Substitutions in a minibinder against a NusB/RsmB/TIM44 domain-containing protein

The target is a NusB/RsmB/TIM44 domain-containing protein from Gammaproteobacteria.

Target sequence: MSKNLSKHKIVVKTRECIVQAIYQIFMEDTIVSDLIDQFRAEVNEKKIDYQFMKKRLDNFEENKVDFTVLIENENSNEQLQVIDKSILAYALVEKNINEIPKEVVIDECIRLAKKFSNEKAYKYVNAKADILYDL

Starting binder: MDEEKIIKILLLFLRELELAEERNPRFLKLIYRAFRRLRRRIKRLSDKLGSPVIERLIKEVDEKFKKLAPPYLRDDDFDDDDDDDDRRRRRR

Co-folded model of the target and the binder:
């Protein structure tokens, strides 16, 4: 088949790992270095772009408090699920880094919500990510 | 990580599992993977802590997972959408 995953498949998988890692930071209060070590031990190294992943996780770690405030201020329901908060935090990371067009980031947030959150969450994530991105 | 913080985290897992009822199986697997990692961290710490409250809360989370998730969701497979490593959990 392929000796390497295409760049697209690697980035898609890497984004899934980033959201899972942000979820773990919110749930377990763990640090980025431990998460990177964990992913290297558990996931085939060739399937993840660790430089891309670490850059995004470092940005999240540096901005966690500010991102959390922004997300909670734009959410009238303060019982936002942690997975949805994690996807929105990822959108803020990508906005902050500004390497990927907004529409691509929003599309990926919708895909991540469909994959990891409940059936109705993707509409909510789309709407909130769009608002958060333009702030 | 001290006893109070572990208790707060375990209560958060119980809340997430209450919200997960009738949820996407991948969401349940995500919660389970995070809890499994927490259990391993607590086990390394709890040999020295000896906390009955923590032991009780861990049992409560385990019971909720048994009710919500079939055994395949509790498999130790961090990356389930690739299907590349699921054979490592099977005998031969």
């Amino acid at each position: 088949m392929s000796k390497n995953l295409s760049k697209h498949k690697i980035v898609v998988k890497t984004r899934e790992c980033i959201v899972q890692a942000i979820y773990q930071i919110f749930m377990e209060d763990t640090i980025v270095s431990d998460l990177i070590d964990q992913f290297r031990a558990e996931v085939n190294e060739k399937k993840i772009d660790y430089q891309f992943m670490k850059k995004r996780l470092d940005n999240f770690e540096e901005n966690k408090v500010d991102f959390t405030v922004l997300i909670e201020n734009e959410n009238s329901n303060e019982q936002l699920q942690v997975i949805d908060k994690s996807i929105l935090a990822y959108a803020l990371v990508e906005k902050n880094i500004n390497e990927i067009p907004k529409e691509v980031v929003i599309d990926e947030c919708i895909r991540l919500a469909k994959k990891f959150s409940n059936e109705k969450a993707y509409k909510y994530v789309n709407a909130k990510a769009d608002i958060l991105y333009d702030l | 990580m001290d006893e109070e913080k572990i208790i707060k985290i375990l209560l958060l897992f119980l809340r997430e599992l209450e919200l997960a009822e009738e949820r996407n199986p991948r969401f349940l697997k995500l919660i389970y993977r995070a809890f499994r990692r927490l259990r391993r961290r607590i086990k390394r710490l709890s040999d020295k802590l000896g906390s009955p409250v923590i032991e009780r809360l861990i049992k409560e989370v385990d019971e909720k997972f048994k009710k919500l998730a079939p055994p395949y969701l509790r498999d130790d497979d961090f990356d389930d959408d690739d299907d590349d490593d699921d054979r490592r959990r099977r005998r031969r």

All structures and outcomes here are computed predictions, and none has been tested experimentally.

Once L12R/L19I is introduced, the starting design becomes a much tighter binder in the prediction. Both positions lie in the binder's first helix. Arg12 rests against the target's Met27, as leucine did, and adds a hydrogen bond to its backbone, while Ile19 keeps leucine's contact with target Gln81. The new bond is a plausible source of the gain, though the substitutions are not separated. This variant becomes the running best.

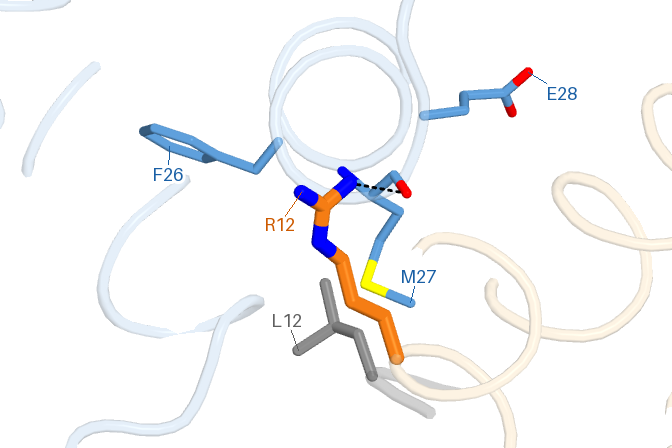
L12R beside target Phe26, Met27 and Glu28, with the old side chain gray, the new one orange and target residues blue. The close-ups each come from a single predicted structure, whose polar contacts are dashed; the text counts only contacts that most of the models share.

Predicted binding after E16Q is sharply reduced. Glu16, in the first helix, hydrogen-bonds to the target's Tyr23 and touches its Met27 and Val82. Glutamine keeps the packing but loses the bond, suggesting that the tyrosine hydroxyl needs the stronger acceptor a carboxylate provides. Glu16 stays.

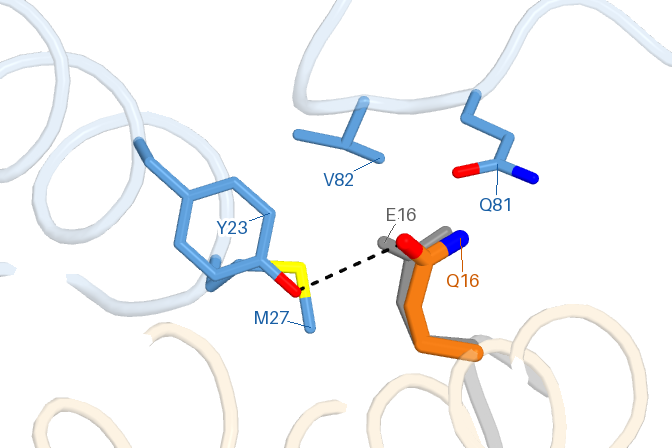
E16Q with target Tyr23, Met27, Gln81 and Val82.

For modelled binding, E16F/D82Y is highly detrimental. The complex can no longer be placed reliably, so the new contacts are unknown. Phenylalanine cannot replace the bond to target Tyr23, which probably matters, although the binder's Asp82, a loop residue against target Lys47, changes too. Neither substitution is kept.

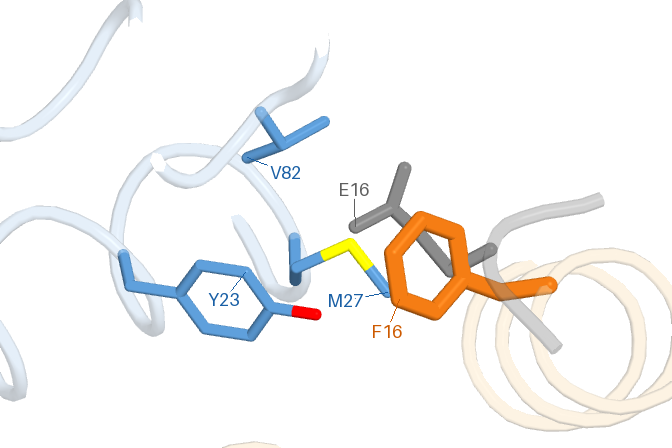
E16F with target Tyr23, Met27 and Val82.

With F13H/L38M, the binder is predicted to become weaker. His13 in the first helix still meets target Met27, and Met38 in the second still meets target Glu28. The smaller, more polar histidine may be a poorer partner for methionine than phenylalanine is, but either substitution could be responsible. The pair is dropped.

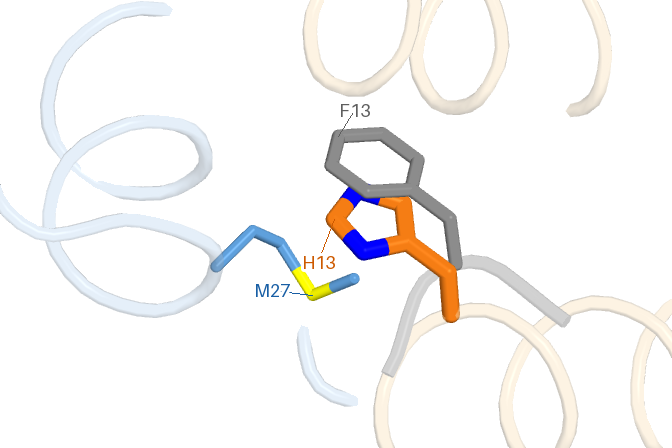
F13H next to target Met27.

Computed binding after R12Y falls steeply, and no dependable docked arrangement emerges. Arginine offers a flexible stem to lie along target Met27 and a tip that donates to its backbone. A rigid tyrosine ring presumably cannot do both, so Arg12 remains.

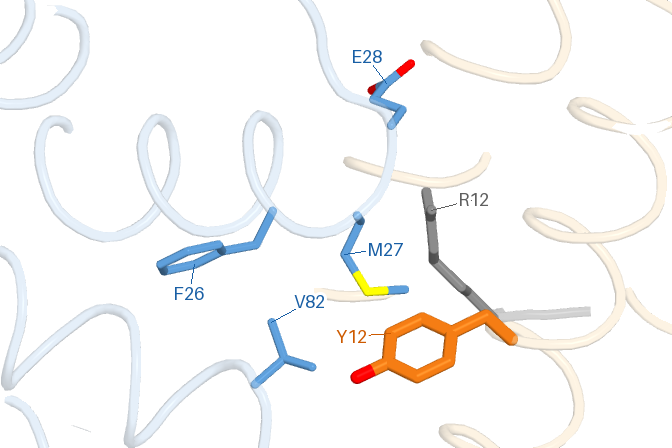
R12Y with target Phe26, Met27, Glu28 and Val82.

For predicted binding, L38W/R41F is neutral. In the second helix, Trp38 touches target Glu28 as leucine did, and neither arginine nor phenylalanine at 41 makes a lasting contact in this comparison. The added aromatic bulk seems to find little to bury, and the running best stands.

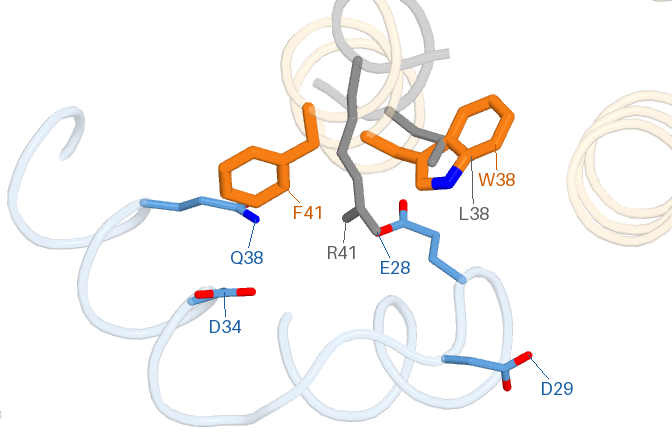
L38W/R41F with target Glu28, Asp29, Asp34 and Gln38.

Once D83V/D85F is introduced, the modelled binder is neither tighter nor weaker. These positions sit in the binder's acidic tail and do not steadily engage the target before or after, which probably explains the indifference. The aspartates are retained.

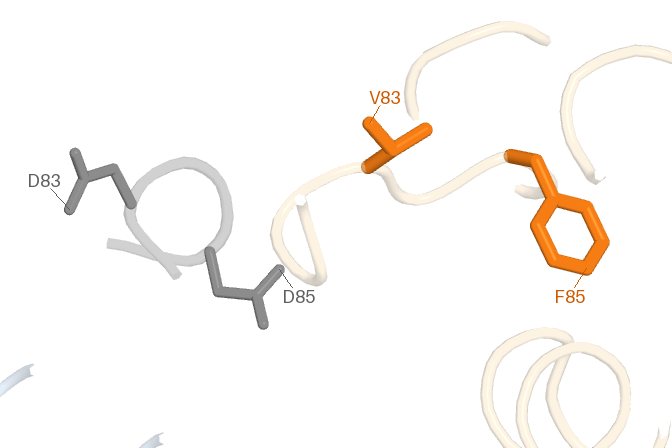
D83V/D85F, with the old binder laid onto the new pose and no target residue near enough to draw.

Binding after F13Q/D83E is predicted to be reduced. Gln13 only grazes target Met27 and Glu28, and the binder's Glu16 trades its bond to target Tyr23 for one to the backbone of target Val82. Since binder position 83 remains out of contact, losing the phenylalanine ring is the likelier cause. The variant is set aside.

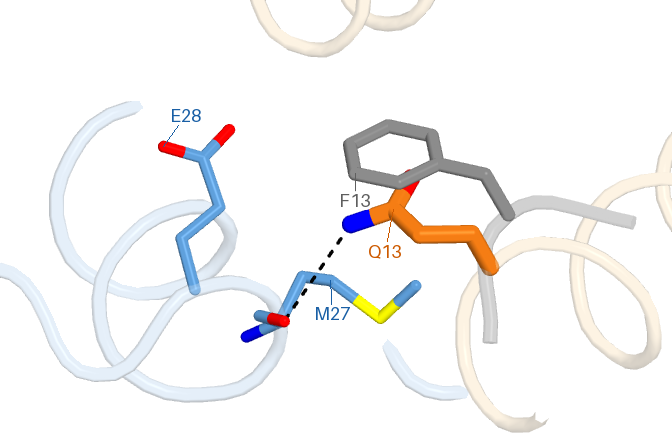
F13Q with target Met27 and Glu28.

For computed binding, R26N is beneficial. Arg26, near the start of the second helix, held its positive charge close to the target's Lys115. Asparagine keeps contact with that lysine and also meets target Phe116. Relief of repulsion, perhaps with a closer fit, is the natural reading. R26N joins the running best.

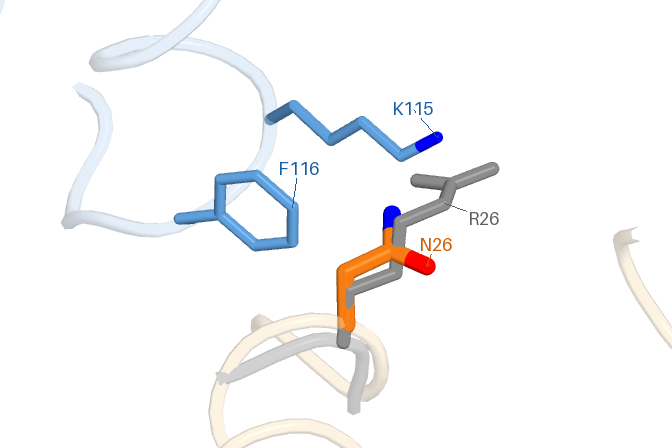
R26N with target Lys115 and Phe116.

Once E16I/F27M is introduced, the predicted binder is far weaker and has no trustworthy position on the target. Isoleucine cannot hydrogen-bond to target Tyr23, and methionine replaces a second-helix ring that lay against target Tyr23 and Ile83. Both losses may contribute, and neither substitution is carried forward.

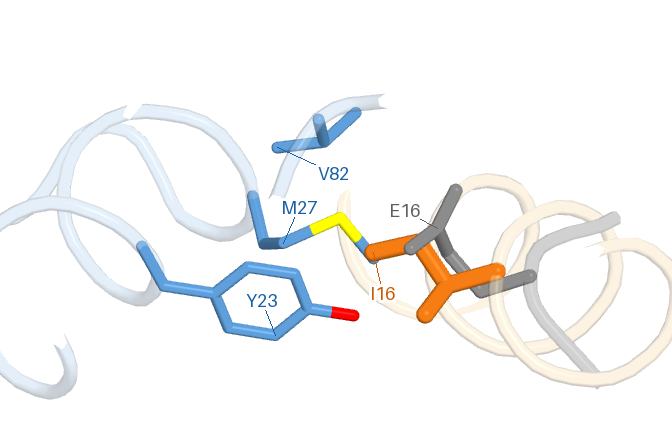
E16I with target Tyr23, Met27 and Val82, the variant laid onto the earlier design's pose.

Modelled binding after I9Q/E16K is greatly reduced, again with the docking uncertain. Glutamine replaces a first-helix isoleucine that touched target Glu28, while lysine puts a positive donor where a carboxylate accepted the bond from target Tyr23. Losing that acceptor could suffice, so little can be concluded about binder position 9. Both are discarded.

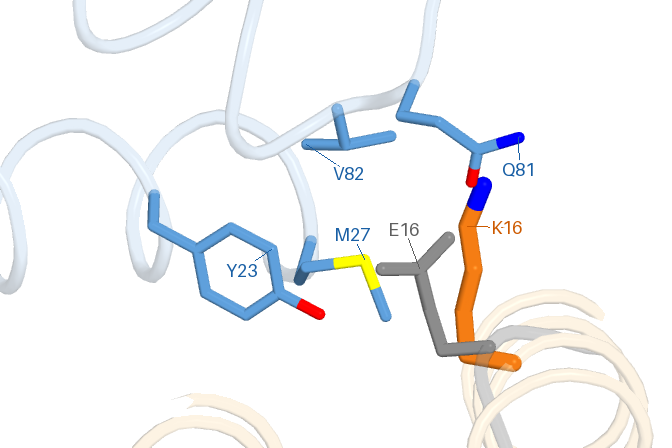
E16K with target Tyr23, Met27, Gln81 and Val82.

For predicted binding, E16D is neutral. The shorter aspartate gives up packing against target Tyr23 and Val82, yet keeps the Tyr23 hydrogen bond and the Met27 contact. Set beside the glutamine result, this argues that the carboxylate matters more than side-chain length. The running best keeps Glu16.

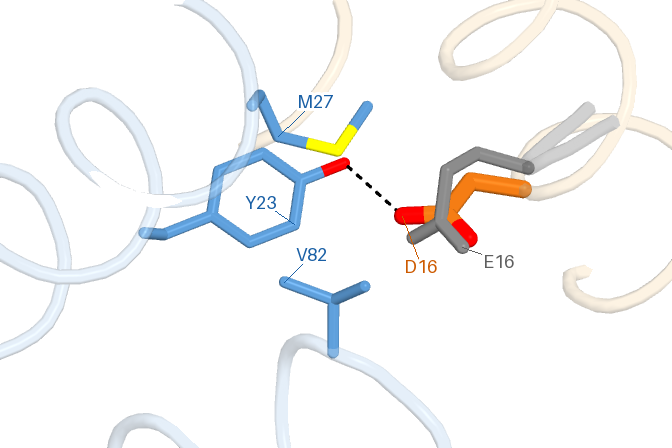
E16D with target Tyr23, Met27 and Val82.

With N24F, the computed binder becomes weaker. Asn24, in the loop between the first two helices, hydrogen-bonds to the backbone of target Lys115 and Ser117. Phenylalanine instead leans on target Ser117 and Asn118, which apparently does not repay the lost bonds. Asn24 stays.

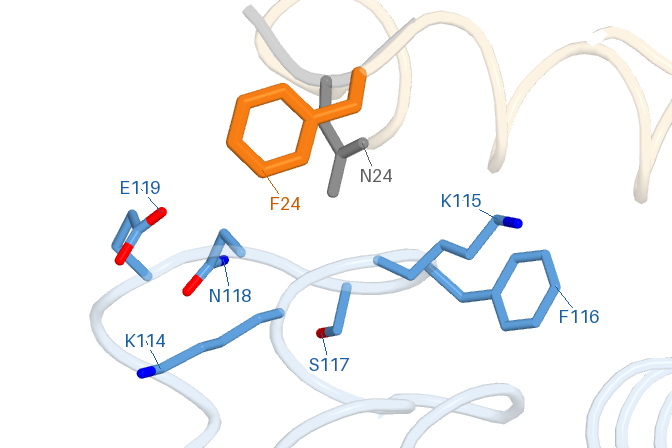
N24F with target Lys114, Lys115, Phe116, Ser117, Asn118 and Glu119.

Predicted binding after F27V is reduced. Valine still touches target Ile83 but no longer reaches target Tyr23, and the binder's Glu16 also loses its packing against that tyrosine. A large side chain seems necessary to span this hydrophobic patch, and Phe27 is retained.

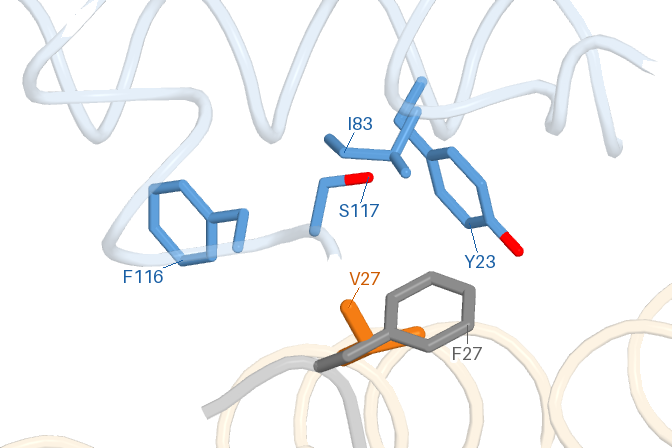
F27V with target Tyr23, Ile83, Phe116 and Ser117.

For modelled binding, R23M is beneficial. In the running best, the loop residue Arg23 has no persistent partner, whereas methionine settles against target Ser117 and Asn118. The neighbouring binder residue Asn24 shifts a hydrogen bond from the backbone of target Ser117 to that of Lys114, and gains packing against target Lys115 and Phe116. The uncharged side chain appears to seat the whole loop more snugly, and R23M enters the running best.

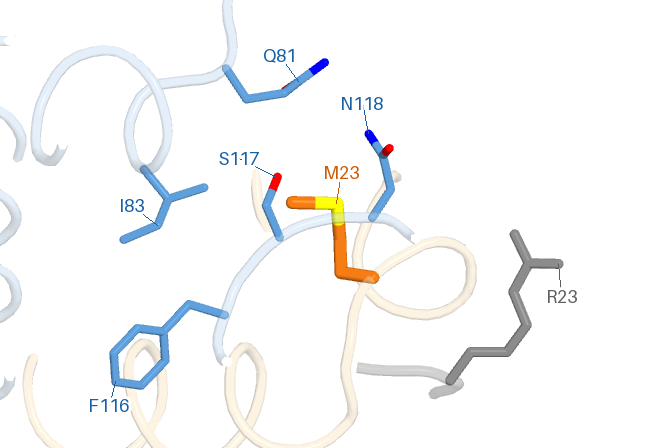
R23M with target Gln81, Ile83, Phe116, Ser117 and Asn118, the old binder laid onto the new pose.

Once L30M is introduced, the binder is predicted to be neither tighter nor weaker. In the second helix, Met30 keeps leucine's packing against target Gln20 and Tyr23, exchanges target Phe116 for Ile83, and lacks the backbone hydrogen bond to Gln20. Either hydrophobic side chain seems to fill the site adequately, so Leu30 stays.

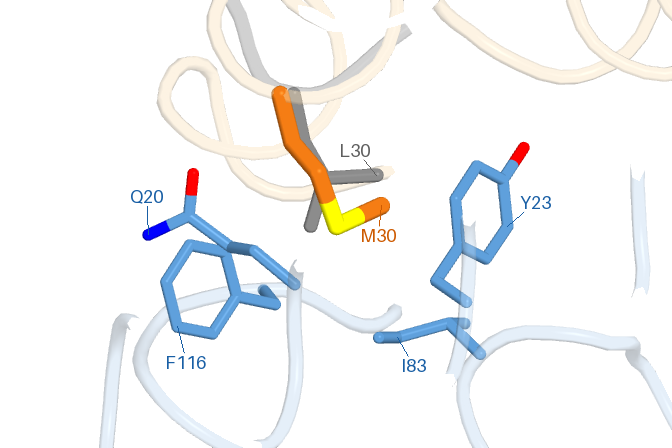
L30M with target Gln20, Tyr23, Ile83 and Phe116.

Computed binding after F13Y is essentially unchanged. Tyrosine preserves the ring's contacts with target Met27 and Glu28 and adds a hydrogen bond to Glu28, which may merely replace bonds to water. Together with the histidine and glutamine variants, this points to a six-membered aromatic ring as the useful feature. Phe13 is kept.

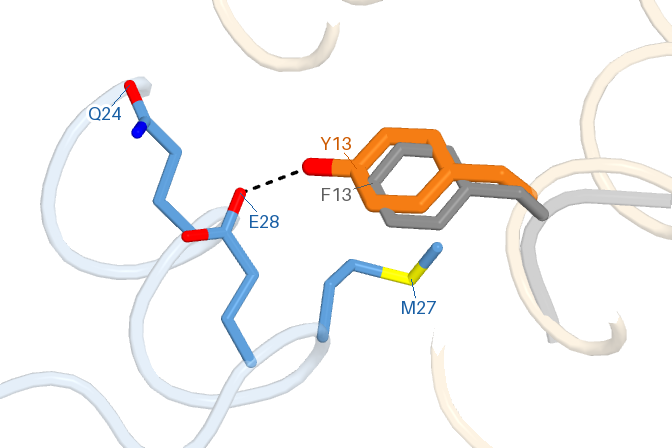
F13Y with target Gln24, Met27 and Glu28.

For predicted binding, M23E/N26F is detrimental. Glu23 loses methionine's contacts with target Ser117 and Asn118. Phe26 still lies against target Lys115 and Phe116, but cannot make the bond to the Lys115 backbone that Asn26 forms in the running best. The binder's Asn24 also reverts to its earlier, less closely packed arrangement. The cost cannot be divided between the substitutions, and neither is adopted.

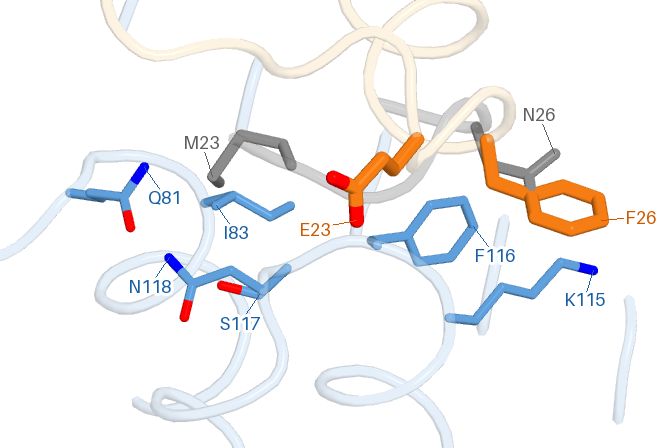
M23E/N26F with target Gln81, Ile83, Lys115, Phe116, Ser117 and Asn118.

The best design overall carries L12R/L19I/R23M/R26N. It is predicted to bind far better than the starting design, with a confidently modelled interface.

Final binder: MDEEKIIKILLRFLRELEIAEEMNPNFLKLIYRAFRRLRRRIKRLSDKLGSPVIERLIKEVDEKFKKLAPPYLRDDDFDDDDDDDDRRRRRR

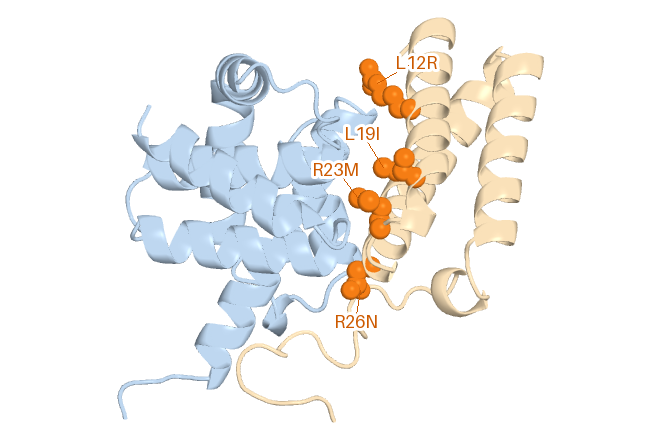
The final complex, with the target pale blue, the binder pale orange and side chains that differ from the start as orange spheres.

Around the target's Tyr23 and Met27, the predictions favor a carboxylate at binder position 16, either glutamate or aspartate, to accept the tyrosine's hydrogen bond. They favor arginine at 12 to reach the Met27 backbone, phenylalanine or tyrosine at 13, phenylalanine at 27 across target Tyr23 and Ile83, and leucine or methionine at 30. Ile19 against target Gln81 fits, though its own contribution is unknown.

Along the target's Lys114 to Asn118, they favor uncharged binder residues: methionine at 23 for packing, and asparagines at 24 and 26 for hydrogen bonds to the target backbone. The modelled interface also has salt bridges from binder Lys5 to target Asp29, and from binder Arg36, Arg37 and Arg40 to target Glu42, although no variant tests them.

The predictions argue against losing the acid at binder position 16, putting tyrosine at 12 or phenylalanine at 24, shrinking the ring at 27 or probably at 13, and placing arginine at 26 beside target Lys115. Extra hydrophobic bulk at binder positions 38, 41, 83 and 85 brings no predicted gain.